# Minibinder interface with a Clostridiaceae DUF3783 domain-containing protein

The starting design is a 93-residue minibinder that sits against a DUF3783 domain-containing protein from Clostridiaceae, on a site made mostly of loop with a short stretch of helix. All structures and changes in binding described here come from computation, not experiment.

Target sequence, which may be one domain of the protein: MNNNKVMLIYGFHIGEIAKLDKLIEAKEIPGYKKISSEMSKMKISSILEGYKFEIYNGNLPKEKLVVFNNFNDVEINVAIKCLKEISKGIIMAVVTPTSIDWTFEYLLEHLIEERQWYKDNNPTK

Starting design: SRAEGIEKAIEIIEEKAKDKNPEKEKEILKKIGKIFILLDDDKQAEKLSKLKEKGKMKVKREGKRYVLIIDADKMTVKELLELLRKVKEIYEQ

Folding the sequences together gives this model.
Amino acid sequence: MNNNKVMLIYGFHIGEIAKLDKLIEAKEIPGYKKISSEMSKMKISSILEGYKFEIYNGNLPKEKLVVFNNFNDVEINVAIKCLKEISKGIIMAVVTPTSIDWTFEYLLEHLIEERQWYKDNNPTK
Amino acid sequence: SRAEGIEKAIEIIEEKAKDKNPEKEKEILKKIGKIFILLDDDKQAEKLSKLKEKGKMKVKREGKRYVLIIDADKMTVKELLELLRKVKEIYEQ
């Protein structure tokens, strides 16, 4: 797993990113790398290493996503609180030894399907 | 634009490979693996199909669009950069 403390963010608007920047500084949480839909075919591992190939305009779902890499529990909890002040409906996950080798599009689709699975198996909510 | 995205990709690869170390270059190419570039129209697909990099790239149809697939791990950094520059020129035509 990559030891760099960073969160990958997707689907946020410019104003939301500006709010996030202020909260990161104020709360001293690790920073982020932005993912665009043009990066849909890139592996998570490559994005974490600083590659940014915006050359494939995928038709990715319009979702907000944050994926934490190497955050400890305190950092995740603080980041979640900050992110919830910025927007609702954010899909949140962590990078794992399995997902680090996935493309971004596969990861996003997997997380959307996982969310739907939980909705289907939790009908009382 | 797509041409701007290709130029930035070239710049990133050049920076990562600036030391011209053969073992580092092999690692860069393996990390990149494949590059997928979505083509704007049939003219781009036709021009790119005429390039003679057999076994290192192909043009494939994906729905109503064409995709250029470059096998970066089957070439050198020099070859990859030359190919990306040719692709950028085709986008600028």
């Amino acid at each position: 797993m990559n030891n760099n403390k960073v969160m990958l963010i997707y689907g946020f608007h410019i104003g939301e990113i500006a709010k996030l920047d202020k909260l990161i500084e104020a709360k001293e949480i690790p920073g982020y790398k932005k993912i665009s839909s043009e990066m849909s075919k890139m592996k998570i591992s490559s994005i974490l290493e600083g590659y940014k190939f915006e050359i494939y305009n995928g038709n990715l779902p319009k979702e907000k996503l944050v994926v934490f890499n190497n955050f400890n529990d305190v950092e995740i909890n603080v980041a979640i609180k900050c992110l919830k002040e910025i927007s609702k409906g954010i899909i949140m996950a962590v990078v794992t030894p399995t997902s680090i080798d996935w493309t971004f599009e596969y990861l996003l689709e997997h997380l959307i399907e996982e969310r739907q699975w939980y909705k289907d198996n939790n009908p009382t909510k | 634009s797509r041409a701007e995205g290709i130029e930035k990709a070239i710049e990133i690869i050049e920076e990562k490979a600036k030391d011209k170390n053969p073992e580092k270059e092999k690692e860069i190419l393996k990390k990149i693996g494949k590059i997928f570039i979505l083509l704007d129209d049939d003219k781009q697909a036709e021009k790119l199909s005429k390039l003679k990099e057999k076994g290192k790239m192909k043009v494939k149809r994906e729905g109503k669009r064409y995709v250029l697939i470059i096998d970066a791990d089957k070439m050198t950094v020099k070859e990859l950069l030359e190919l990306l520059r040719k692709v950028k020129e085709i986008y600028e035509q």

Binder helices 1 and 2 gather around target Y51 and F53. Strand 1 runs along target I55 and Y56, with a backbone hydrogen bond from binder L38 to target I55, while strands 2 and 3 also reach target Y56.

Each step mutates the parent sequence, meaning the best design so far. Residues belong to the binder unless marked as the target's.

## The helices and strands along the target loop

Step 1, K31P+I37Y, is predicted to be very damaging. In the parent sequence, K31 in helix 2 forms a salt bridge with target E49, touches target Y51 and makes a backbone hydrogen bond to target S46, while I37 in strand 1 rests on target I55. The variant cannot be placed reliably. Proline may distort the helix, but its effect is not separated from the tyrosine's.

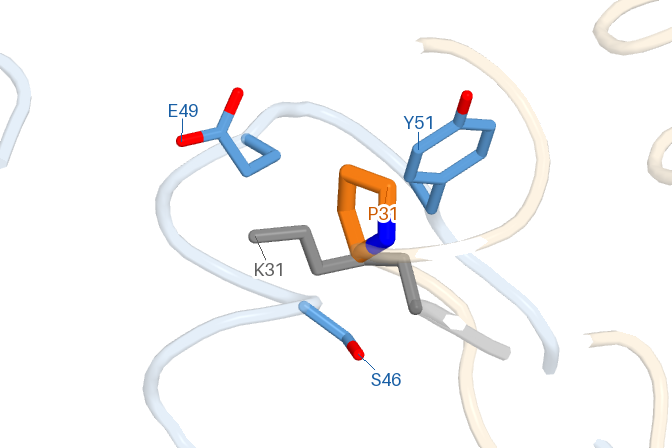
K31P beside target S46, E49 and Y51, with the old side chain gray, the new one orange and target residues blue. Each close-up shows one of several predicted models, with close polar atoms joined by dashes; the text counts only contacts that most of the models share.

Predicted affinity is lower with I12A+E62D in step 2. I12 in helix 1 lies against target Y51 and K52, and E62 in strand 2 hydrogen-bonds to target Y56. Both replacements are shorter and may fail to reach, though no dependable model shows this.

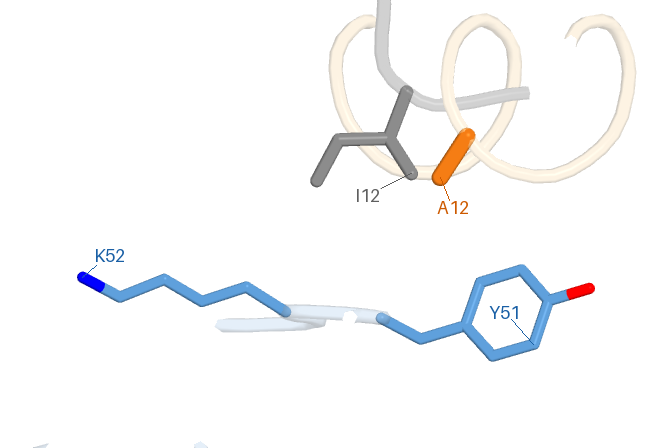
I12A with target Y51 and K52.

Step 3 makes I35F, which is expected to hurt badly. I35 in strand 1 contacts target I55, and the variant's position on the target is uncertain. A rigid ring may be too bulky here.

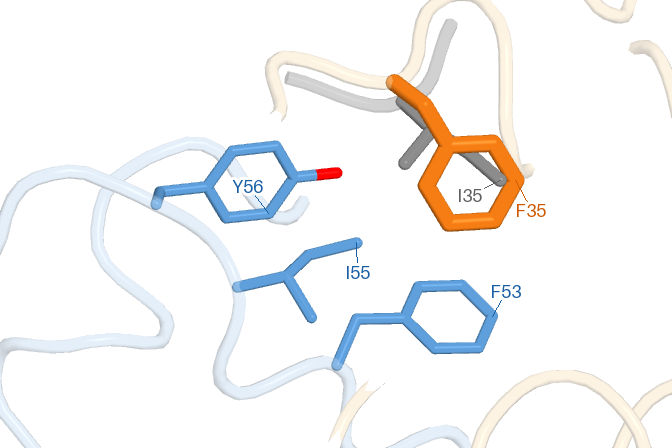
I35F with target F53, I55 and Y56.

With K16I in step 4, predicted affinity is much lower. K16 in helix 1 lies along target Y51 and hydrogen-bonds to the backbone of target E49. No clear binding arrangement emerges, but isoleucine's shorter reach and missing amine could explain the loss.

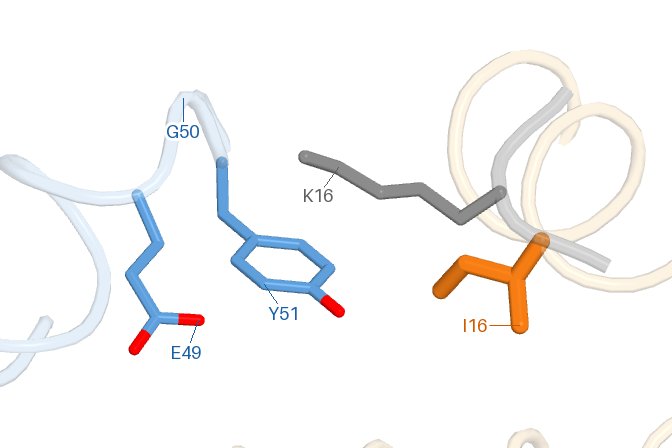
K16I laid onto the earlier design's pose, with target E49, G50 and Y51.

Step 5, I32W+I37F, is expected to hurt greatly. I32 in helix 2 nestles against target Y51 and F53, and I37 against target I55. The larger aromatics may crowd these contacts, although the modelled complex is too uncertain to tell.

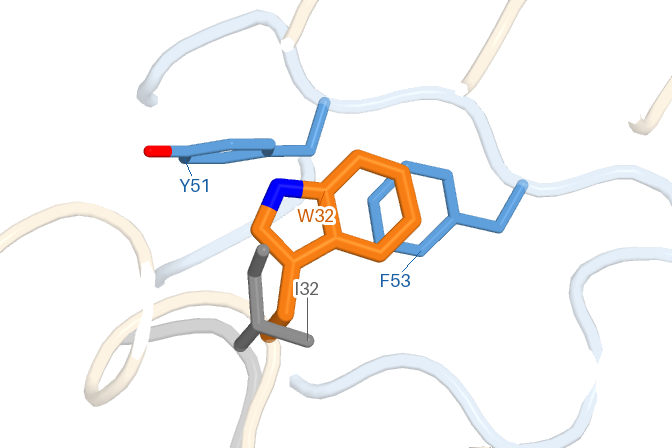
I32W laid onto the earlier design's pose, with target Y51 and F53.

R2S+I28L, in step 6, gives far lower predicted affinity. R2 in helix 1 leans on target I55, whereas I28 in helix 2 only grazes target Y51. Serine may give up the packing of arginine's long chain, but there is no trustworthy structure, and either mutation could be responsible.

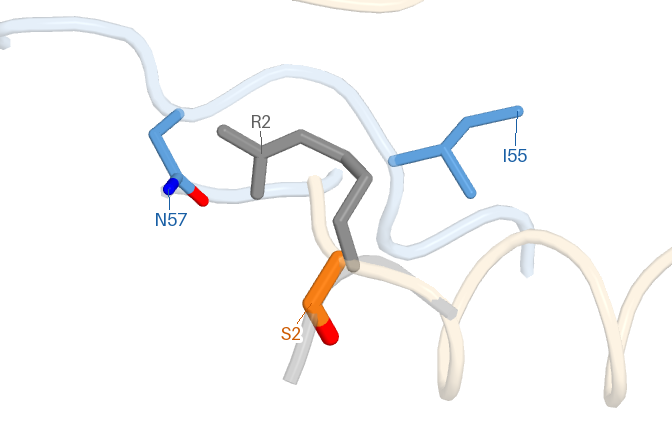
R2S laid onto the earlier design's pose, with target I55 and N57.

## Strand 1 and the neighbouring helices

In step 7, F36R is predicted to be highly damaging. The F36 ring in strand 1 sits against target K41 and Y56. The variant has no reliable placement; plausibly, arginine both loses the ring's packing and is repelled by target K41.

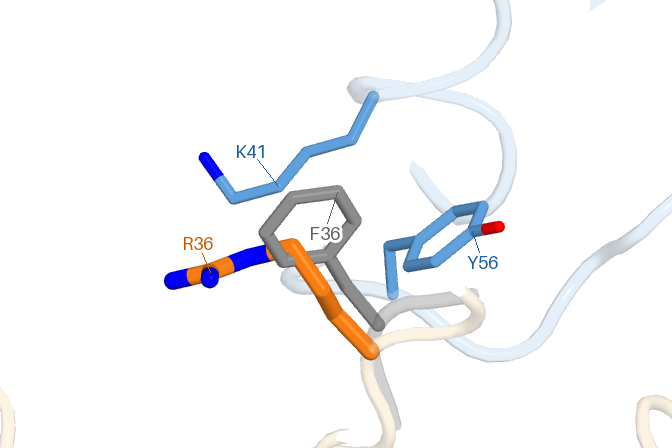
F36R with target K41 and Y56.

In step 8, K31I+F36Y is predicted to be highly advantageous. I31 loses the salt bridge but still touches target E49 and Y51, keeps the backbone hydrogen bond to target S46 and now also packs against that serine. Y36 retains the ring contacts with target K41 and Y56, and I35 gains contact with target F53. Closer nonpolar packing may contribute, but neither mutation can be credited alone. Both enter the parent sequence.

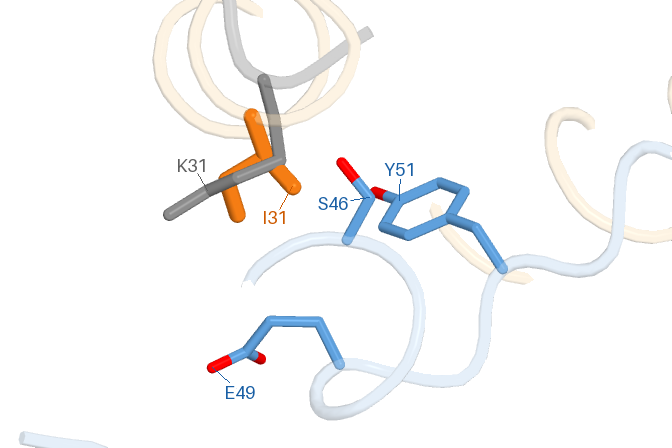
K31I with target S46, E49 and Y51.

Step 9, G5A+L38S, is expected to help. In helix 1, G5 only brushes target E54 and I55, whereas A5 packs against target E38 and I55. S38 preserves leucine's backbone pairing with target I55 and contact with target Y56, and adds a hydrogen bond to the backbone of target N57. These gains seem to outweigh the loss of I31's hydrogen bond to target S46, and both mutations carry forward.

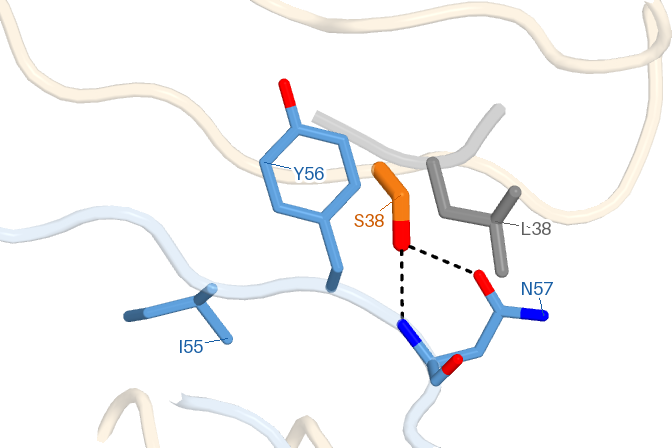
L38S with target I55, Y56 and N57.

## Helix 1 and its surroundings

Predicted affinity is higher with I12Q in step 10. In the current parent sequence, I12 contacts target F53. Glutamine spans target Y51, K52 and F53 and hydrogen-bonds to the backbone of target K52. A flexible chain ending in an amide probably suits this loop because it can both pack and pair with exposed backbone. Q12 is kept.

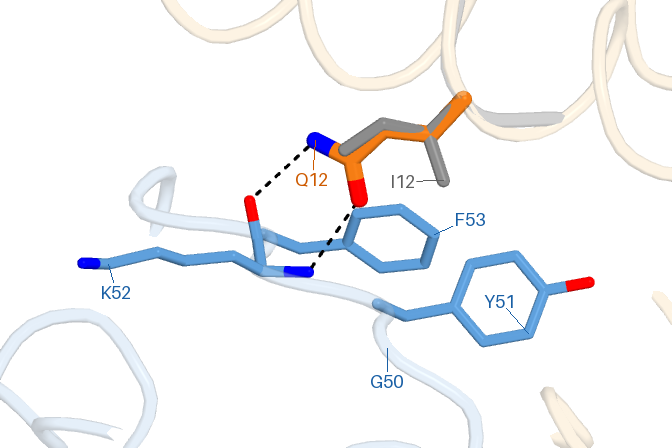
I12Q with the old binder laid onto the new pose, beside target G50, Y51, K52 and F53.

Step 11, R2K+D41N, leaves predicted affinity about the same. K2 keeps arginine's contact with target I55 but loses its hydrogen bond to target N57, which R65 now touches, perhaps in compensation. Binder position 41, in a loop, makes no lasting target contact as either residue. Neither mutation is kept.

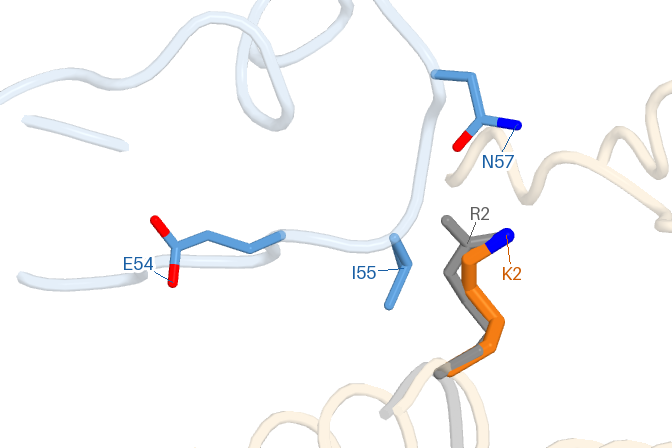
R2K with target E54, I55 and N57.

Q12E+Y36K, in step 12, is expected to hurt severely. E12 holds the hydrogen bond to target K52 and contact with target F53, but no longer packs against target Y51 or K52. K36 loses tyrosine's packing and merely skims target I55, Y56 and N57. The binder shifts, breaking hydrogen bonds from R2, K16 and K30 to target N57, E49 and K43, respectively. Losing the ring is a likely contributor, though the new charges may also matter.

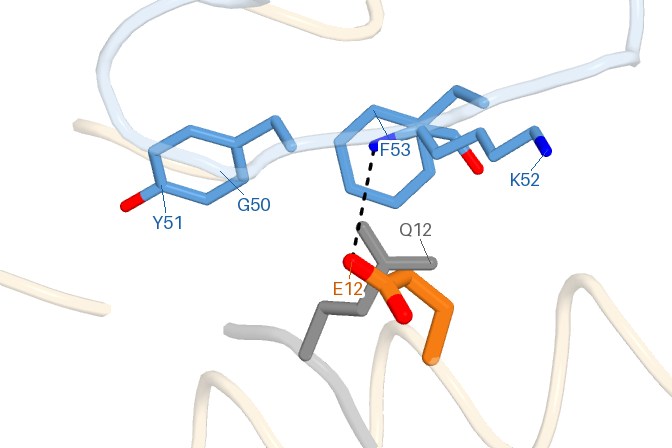
Q12E with target G50, Y51, K52 and F53.

## The strand edge and flanking helix contacts

Step 13 introduces Y36I+I37S, and predicted affinity is far lower. It removes the ring that meets target K41 and Y56, along with the nonpolar side chain on target I55. Strand 1 probably loses too much packing, although no convincing complex is available to check.

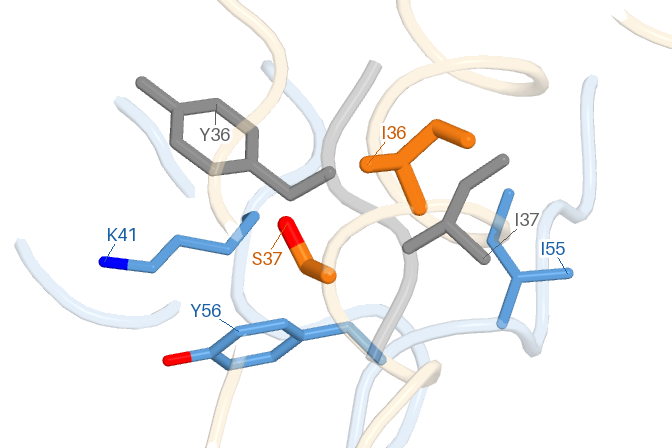
Y36I+I37S laid onto the earlier design's pose, with target K41, I55 and Y56.

I35L+S38A is predicted to be damaging in step 14. L35 settles against target F53 and I55, which I35 now touches only lightly. A38 keeps the backbone pairing with target I55 and contact with target Y56, but loses both packing and the hydrogen bond at target N57. The missing hydroxyl may cost more than leucine adds.

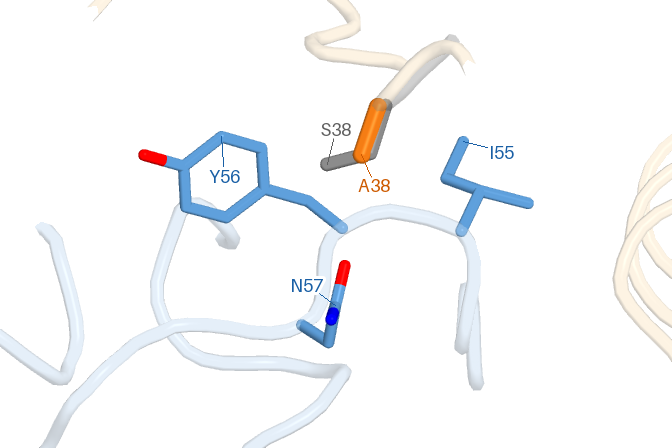
S38A with target I55, Y56 and N57.

Step 15, R2Q+I31K, is predicted to be tolerated, with little net change. Arginine's contacts with target I55 and N57 give way to glutamine's hydrogen bonds to both backbones and packing across target I55, Y56 and N57. K31 trades isoleucine's contacts with target K43, S46 and E49 for packing against target Y51 and a backbone hydrogen bond to target K52. Elsewhere, S1 and A5 engage target E38, but Q12 lets go of target Y51 and K52, and K8 nears the like charge of target K34. Gains and losses may cancel, and the parent sequence stays.

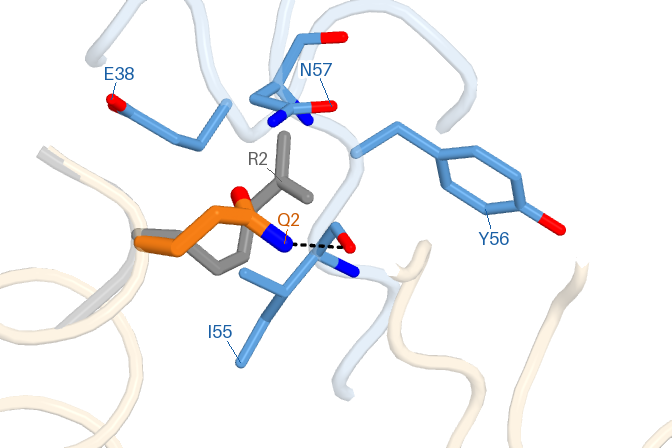
R2Q with the old binder laid onto the new pose, beside target E38, I55, Y56 and N57.

With Q12E+Y36P in step 16, predicted affinity is much lower. E12 retains the hydrogen bond to target K52 but none of glutamine's packing. P36 still touches target K41 and Y56, although proline lacks a backbone NH and generally fits strands poorly. I6 and I28 gain contacts with target I55 and Y51, respectively, while I31 loses its hydrogen bond to target K43. The contacts do not settle which mutation matters more.

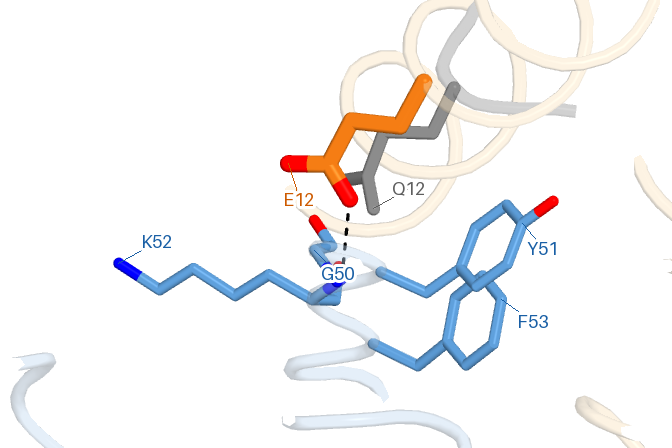
Q12E with target G50, Y51, K52 and F53.

## The whole interface

The best design is the parent sequence from step 10, carrying G5A+I12Q+K31I+F36Y+L38S. Its predicted affinity is far higher than the starting design's, and its interface is modelled with confidence.

Final design: SRAEAIEKAIEQIEEKAKDKNPEKEKEILKIIGKIYISLDDDKQAEKLSKLKEKGKMKVKREGKRYVLIIDADKMTVKELLELLRKVKEIYEQ

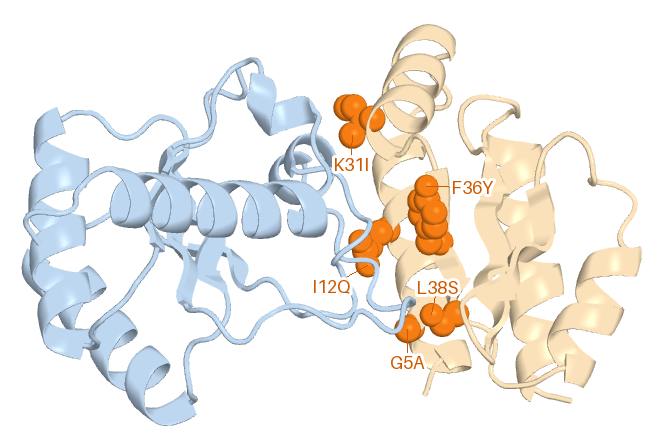
The final complex, with the target pale blue, the binder pale orange and side chains that differ from the start as orange spheres.

The predictions favor a binder that covers target Y51, F53, I55 and Y56 while hydrogen-bonding to the loop's backbone. A9, I13, I32, I37 and V67 supply nonpolar packing, and E62 bonds to target Y56. Position 36 favors an aromatic ring against target K41 and Y56: every variant without one fares far worse, though only arginine is tested alone. Polar side chains of suitable reach at Q12, K16 and S38 meet the backbone of target K52, E49 and N57, respectively.

Positions 2 and 31 appear more permissive, accepting arginine, lysine or glutamine at 2 and isoleucine or lysine at 31. The predictions disfavor isoleucine at 16, phenylalanine at 35 and arginine at 36. Less certainly, because the mutations come in pairs, they also argue against proline at 31 or 36, aromatics at 32 or 37, alanine or glutamate at 12, serine at 2 or 37, and alanine at 38.